Side-chain preferences of a helical minibinder against a DUF4254 protein

A glycine, the only residue with no side chain, lies on a helix otherwise rich in arginine in the target, a DUF4254 domain-containing protein from Streptomyces. A 64-residue minibinder is modelled against this helix and a neighbouring stretch near the end of the target chain. All structures here are computed, and each effect reflects how a predicted interface is rated, with nothing measured.

Target sequence: MTDSLREPGPSETDVSRLRTLLGAALEKAERQWSGIPGRDQHELFNTIEKLFDQNREQWKLEDVSHDPSTSLAELAHAKRMIDRSNAVRTGLINRIDHLSHHLEQRLTDTGTPPSVHLSETVGELTDRICILLLKEQYATDHAAREFANRKSRHLARSLELTLMAMAQGRAVLPPRGVLKIYSQVEDHQA

Starting binder sequence: MTKEEKRKKMREEFQDGVKEYGPDAAFELVATEYLQAGILTKEDLEFLQEEFEKQLEAEELENQ

Predicted structure:
Amino acid sequence: MTDSLREPGPSETDVSRLRTLLGAALEKAERQWSGIPGRDQHELFNTIEKLFDQNREQWKLEDVSHDPSTSLAELAHAKRMIDRSNAVRTGLINRIDHLSHHLEQRLTDTGTPPSVHLSETVGELTDRICILLLKEQYATDHAAREFANRKSRHLARSLELTLMAMAQGRAVLPPRGVLKIYSQVEDHQA
Amino acid sequence: MTKEEKRKKMREEFQDGVKEYGPDAAFELVATEYLQAGILTKEDLEFLQEEFEKQLEAEELENQ
């Protein structure tokens, strides 16, 4: 956690790395469209950056919650703020999926090649990449940082392939998690 | 807290969240807080869903 004071560059470096990994993937996917959807592209990219920023704030809260010097009152507050942060991340993930849906509908009008069944949505992959970039920058264990680097590069490639499959009308994405909140309300009332 | 007081507070918190995080995150945040406090009914969730949809409509008109 405090190792970030010994590392090069602050959070600006992390955002630049996120922009590089995801920006190239998004630009590749959009080149398969007839044009570039300017406002939707800006909003998608801005939402991705908000998701990264939210993950970074949550990293700080998780750090506090694991510090043995944290008082019980401070721990209870951190746990509450983590719950709020998880809710915000869920909404940002859903927004990313909503905005990227545009790619999926582009080629639905023809005889399509075989379907590619995907286990994660664009928003879910993006969230996992954000977490791995933070682990790469801030984890104290060198082996953990090296693994996070390798895995984030793998997931960035997976994201690229997912976006390409969506643009080509080949992707079958998993159901969104929106139904969870309705199910939770029913369980508490039953 | 009365139903009217709860709905007014939910709307205010939703609008605050829209300013900070945008409408999708605001929806999830407000719903989660009221669910975890044990005061979110199905009718409250429907109310919040309507506020979310109004926000999306308003943003669409602003962008025309």

In the starting model, the binder's second helix runs along target residues R84 to R95, passing over the glycine, G91. The end of that helix, the following loop and the third helix meet target residues I181 to H188. Each step edits the binder and is compared with the best design so far.

1. Y21F leaves predicted binding essentially unchanged. Tyrosine and phenylalanine at this position in the binder's first helix both rest on target V88. The ring appears to supply the contact, with little help from the hydroxyl. Y21 stays.

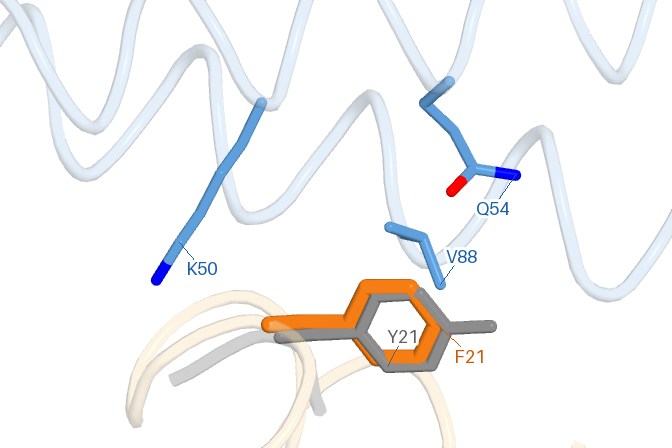
Y21F beside target K50, Q54 and V88, with the old side chain gray, the new one orange and target residues blue. Dashes in these pictures mark polar contacts in a single prediction; the discussion ignores those that don't recur across predictions.

2. E28I is predicted to bind more weakly. In the binder's second helix, E28 lies against target A87, T90 and G91. Isoleucine keeps these neighbours and adds target V178 and I181, so the contacts alone do not explain the decline. Its branch next to the backbone may sit awkwardly between the two helices. The edit is dropped.

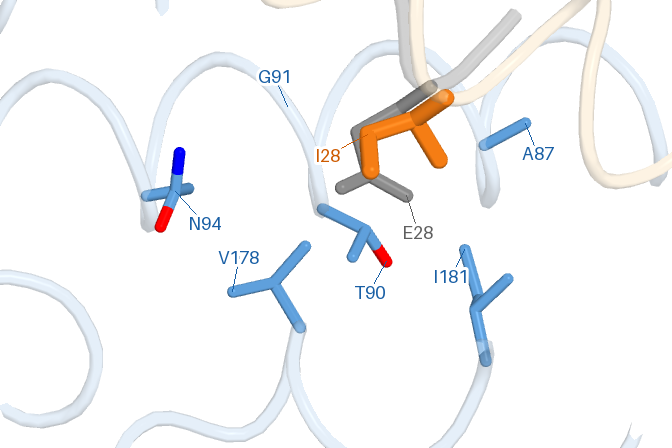
E28I with target A87, T90, G91, V178 and I181.

3. With E28D, the design is predicted to bind far more weakly. Aspartate hydrogen bonds to target N94 and the backbone of G91, but gives up glutamate's packing against A87, T90 and G91. The shorter side chain probably leaves this mostly uncharged patch poorly covered, and the new bonds do not compensate. E28 remains.

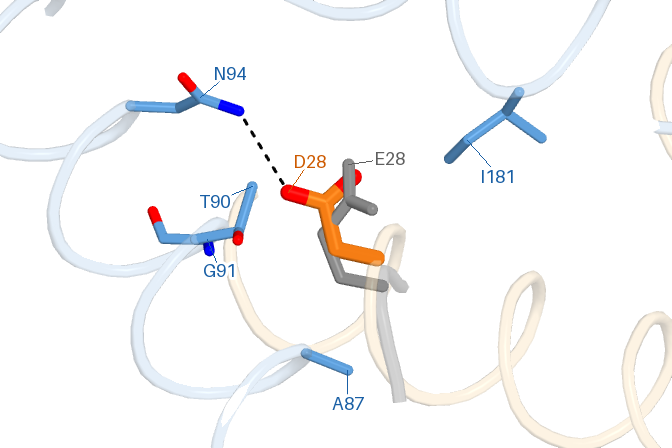
E28D with target A87, T90, G91 and N94.

4. Q49M makes no appreciable difference to predicted binding. Q49, in the binder's third helix, hydrogen bonds to target Y182, whereas methionine only grazes target V178. That bond seems dispensable, perhaps because water can replace it at the rim of the interface. The starting design is retained.

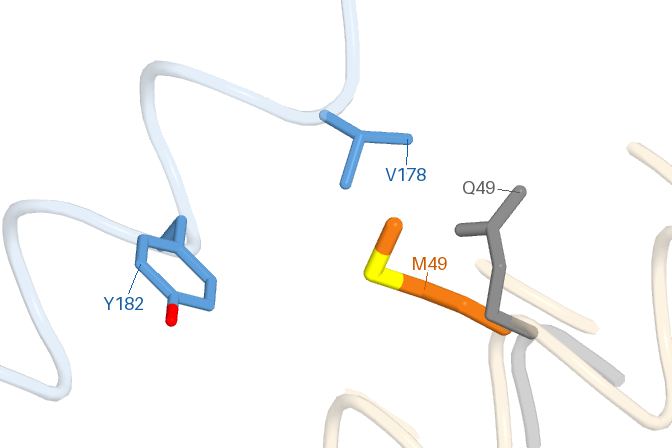
Q49M near target V178 and Y182.

5. E28L is predicted to bind more tightly. Leucine keeps glutamate's contacts with target A87 and T90 and trades G91 for L179, in a target loop. It plausibly bridges these surfaces without burying a charge, and it suits a helix better than isoleucine or aspartate. Elsewhere, binder E20 gains a backbone hydrogen bond to target K50, and binder T32 shifts from target A87 to R84. The salt bridges from binder D24 and E33 to target R95 and R84, respectively, are lost. This becomes the best design so far.

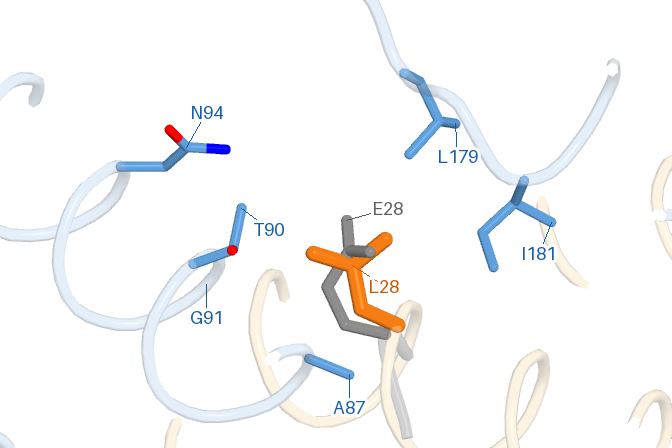
E28L with target A87, T90, G91 and L179.

6. Q49F weakens predicted binding. In the design carrying L28, binder Q49 only brushes target Y182, and phenylalanine makes similarly faint contact with Y182 and L179. The contacts offer little explanation, although a rigid ring may be harder to accommodate here than flexible glutamine or methionine. Q49 is kept.

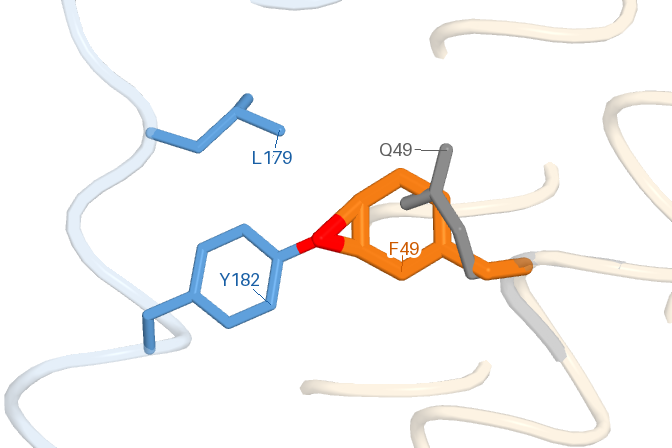
Q49F near target L179 and Y182.

7. A25I is predicted to bind much more weakly. Binder A25, in the second helix, nestles against target V88, G91 and L92, while the isoleucine variant cannot be placed reliably on the target. The glycine lets the helices approach closely, which probably leaves room for little more than a methyl group. Alanine stays.

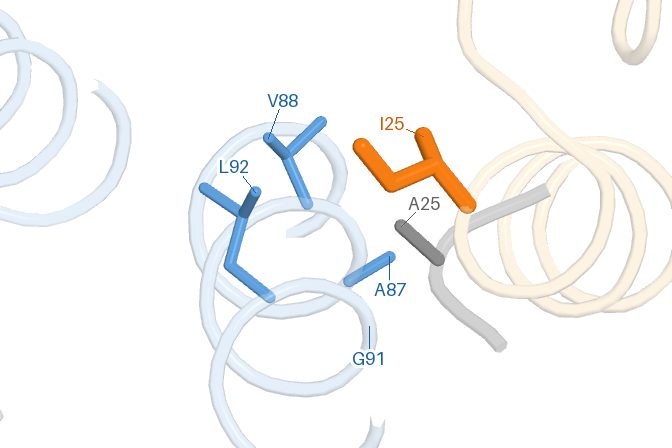
A25I with target V88, G91 and L92.

8. Q36K brings a large fall in predicted binding strength. Near the end of the binder's second helix, Q36 lies against target R80 and R84, hydrogen bonding to R84 and to the backbone of R80. Lysine replaces all this with a salt bridge to target D83, and the bond from binder E20 to target K50 also disappears. A positive charge is probably unwelcome between these arginines, and lysine cannot both donate and accept hydrogen bonds as an amide does. The edit is discarded.

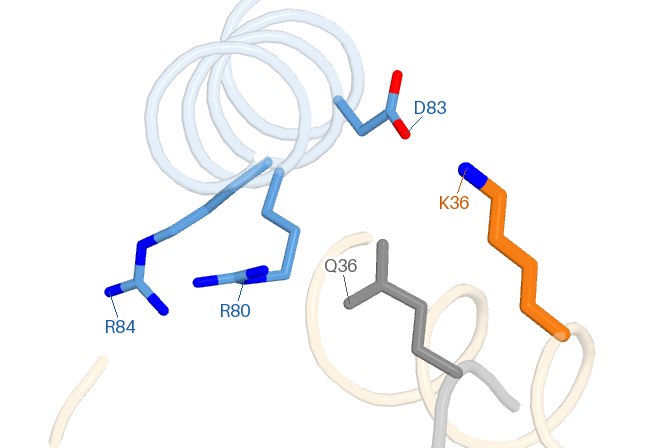
Q36K with target R80, D83 and R84.

9. T32A is also predicted to bind far more weakly. Binder T32, a helical turn from both L28 and Q36, presses against target R84, whereas alanine scarcely reaches target A87 and I181. Binder Q36 loses its bond to the backbone of target R80 and gains one to D83, and binder E33 regains its salt bridge with target R84. Threonine's bulk may therefore help hold its neighbours in position, and it is retained.

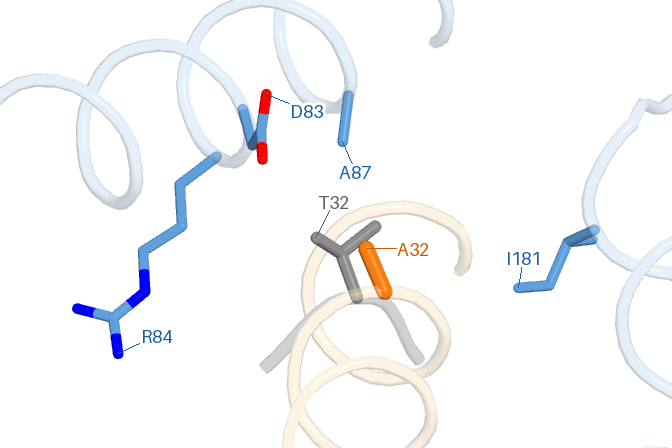
T32A with target D83, R84, A87 and I181.

10. For A25Y, predicted binding is much weaker. As with isoleucine, no trustworthy arrangement of the complex emerges, so there are no new contacts to interpret. Both results suggest that the space alanine occupies against target V88, G91 and L92 is too shallow for a large side chain, whether aliphatic or aromatic. A25 remains.

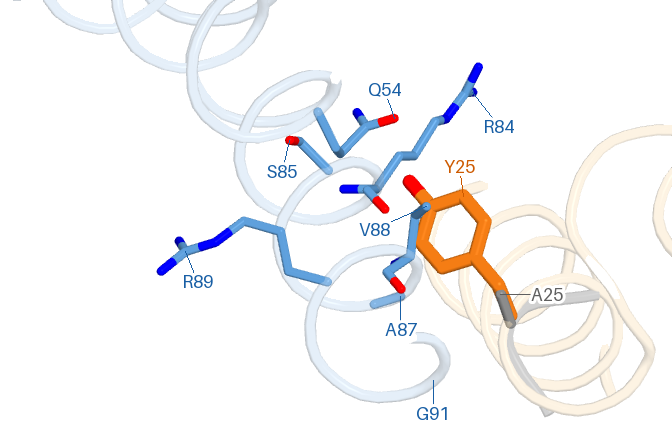
A25Y, laid onto the earlier design's pose, with target A87, V88 and G91.

11. L35I is predicted to bind more tightly. Late in the binder's second helix, L35 contacts target Q184 and H188. Isoleucine keeps Q184 and exchanges H188 for I181 and V185. The two side chains are the same size, so the gain probably comes from shape, with isoleucine facing more hydrophobic partners. E28L/L35I is now the best design so far.

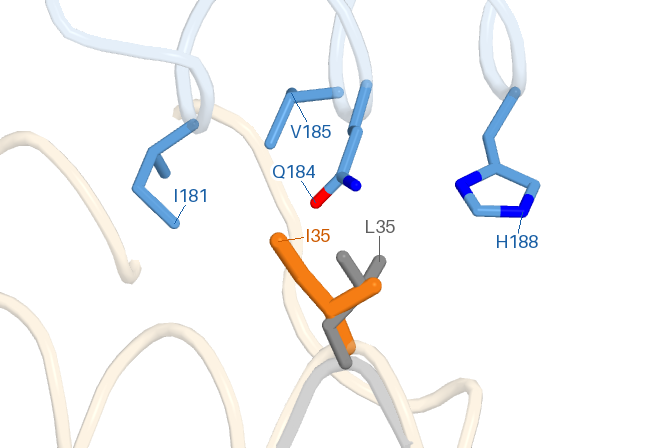
L35I with target I181, Q184, V185 and H188.

12. D24E tightens predicted binding. At the start of the binder's second helix, D24 rests only on target G91 in this design. Glutamate also lies against target N94, R95 and L179, and forms salt bridges with R95 and R176. Its extra methylene appears to carry the same charge far enough to link the target's helix and loop. Although binder L45 loses contact with target Y182, D24E/E28L/L35I is carried forward.

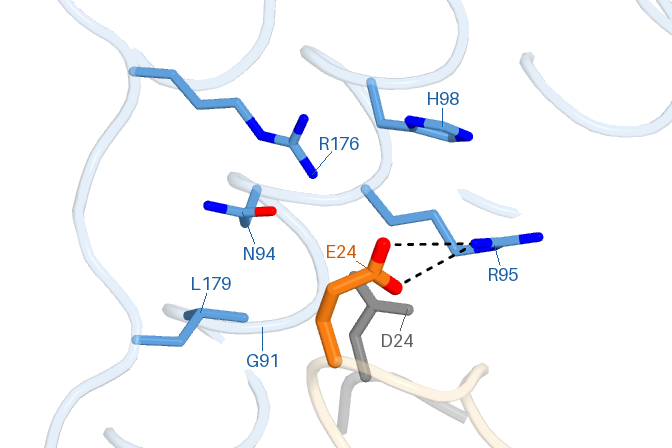
D24E with target G91, N94, R95, R176 and L179.

13. The Q36S variant is predicted to bind more weakly. Serine makes only glancing contact with target R80, losing glutamine's packing and hydrogen bonds at R80 and R84. Binder T32 also leaves target D83 and R84, and binder E24 loses its bridge to target R176; a restored bridge from binder E33 to target R84 does not offset this. Serine seems too short for this position, and lysine has already shown that length alone is insufficient. Q36 stays.

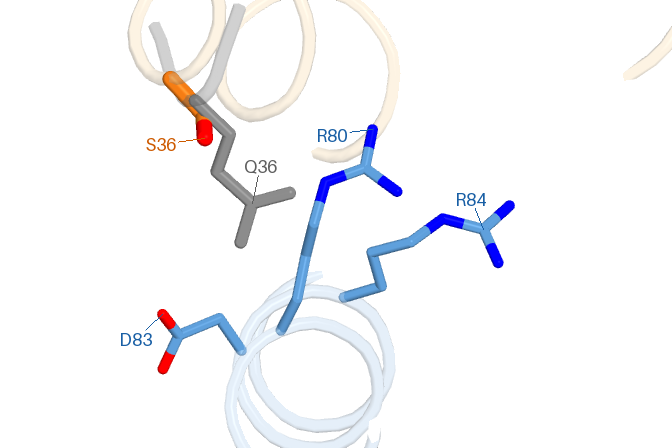
Q36S with target R80, D83 and R84.

14. E24M is predicted to bind far more weakly. Methionine still lies against target G91 and N94, but loses the contacts with R95 and L179 and the salt bridges to R95 and R176. Binder P23 and F52 also part from target R95 and L179, respectively. Since aspartate offers the charge with less reach, and methionine the reach without charge, the position appears to need both. E24 is kept.

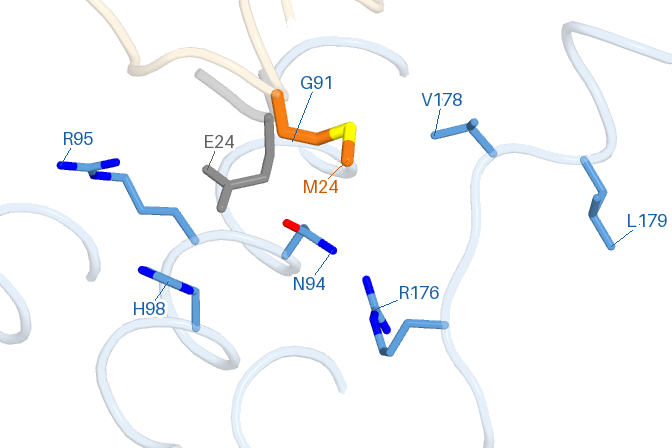
E24M with target G91, N94, R95, R176 and L179.

15. L28I sharply weakens predicted binding. Both isomers contact target A87 and T90, but isoleucine meets I181 where leucine meets L179. Binder E24 also loses target L179 and its bridge to R176, while binder Q49 recovers its hydrogen bond to target Y182. Isoleucine has now fared worse than both glutamate and leucine, which suggests that branching beside the backbone is a poor fit here. Leucine remains.

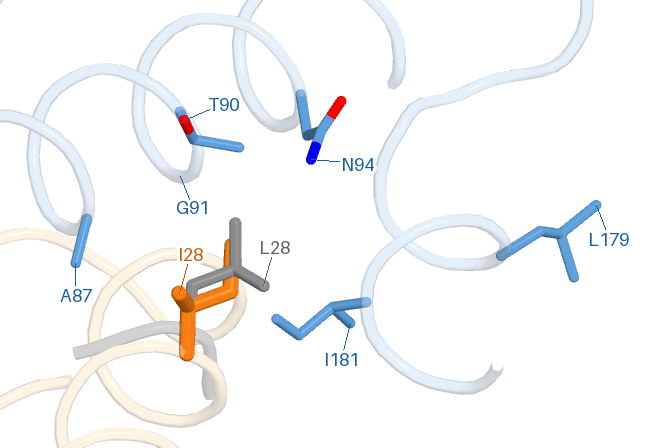
L28I with target A87, T90, L179 and I181.

16. K42R is predicted to bind about as well as the best design so far. From the binder's third helix, lysine skims target V185, E186 and Q189, and arginine skims only Q189. The charge is preserved and neither side chain engages closely, which probably accounts for the indifference. The edit is not adopted.

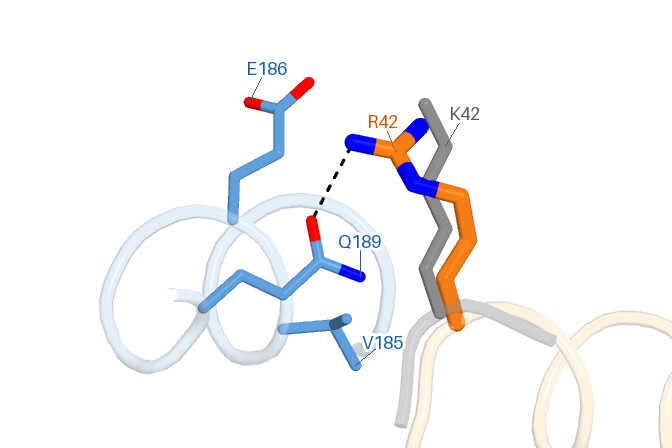
K42R near target V185, E186 and Q189.

17. L45Q leaves predicted binding about level. Binder L45, in the third helix, rests on target I181; glutamine keeps that contact and adds V185, while binder E24 loses its bridge to target R176. Glutamine's methylenes may stand in for leucine here, and that particular bridge does not appear essential. L45 is retained.

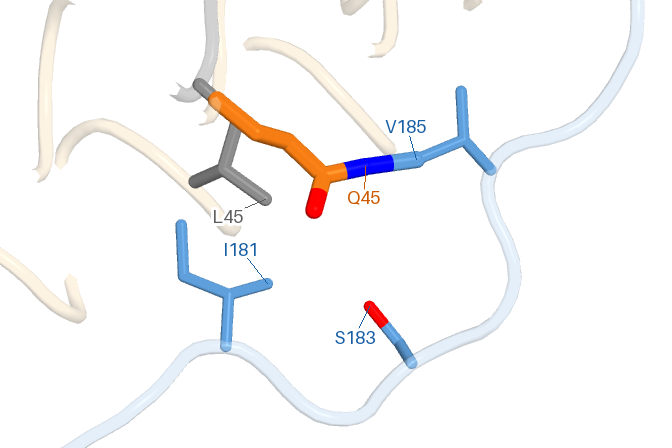
L45Q with target I181 and V185.

The best design overall is D24E/E28L/L35I, from step 12. It is predicted to bind far more tightly than the starting design, and its interface is modelled with confidence.

Final binder sequence: MTKEEKRKKMREEFQDGVKEYGPEAAFLLVATEYIQAGILTKEDLEFLQEEFEKQLEAEELENQ

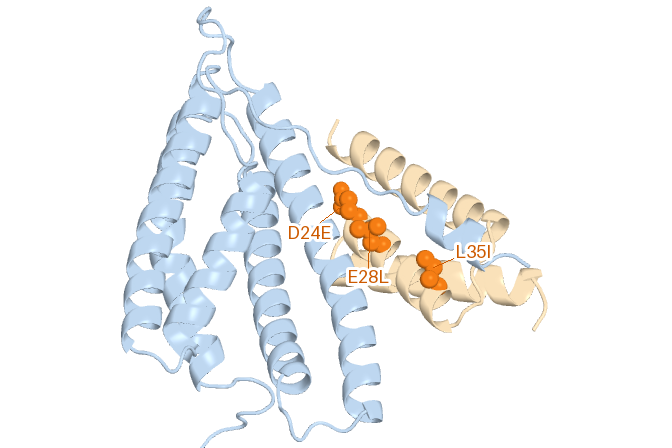
The final complex, with the target pale blue, the binder pale orange and the side chains that differ from the start shown as orange spheres.

The predictions favor a binder whose second helix carries the interface through positions 24, 25, 28, 32 and 36. Position 24 calls for glutamate, long and acidic, facing target R95 and R176. Position 25 calls for a side chain as small as alanine, against target V88 and G91. Leucine at 28 joins target A87 and T90 to L179, while threonine at 32 and glutamine at 36 engage the target's R80, D83 and R84. Isoleucine is preferred to leucine at 35, near target I181 and V185, although its contacts are not prominent in the final model. Binder positions 21, 42, 45 and 49 tolerate some change, with no predicted gain from the edits tried.

The computed results argue against bulk at 25, isoleucine or aspartate at 28, alanine at 32, lysine or serine at 36, loss of the charge at 24 and phenylalanine at 49. Added polar bonds are no guarantee of improvement, since several variants that gain one are predicted to bind more weakly. What the predictions favor is close fit along the target's helix, with hydrophobic side chains of the appropriate shape in the middle and long acidic or amide side chains reaching the arginines at either end.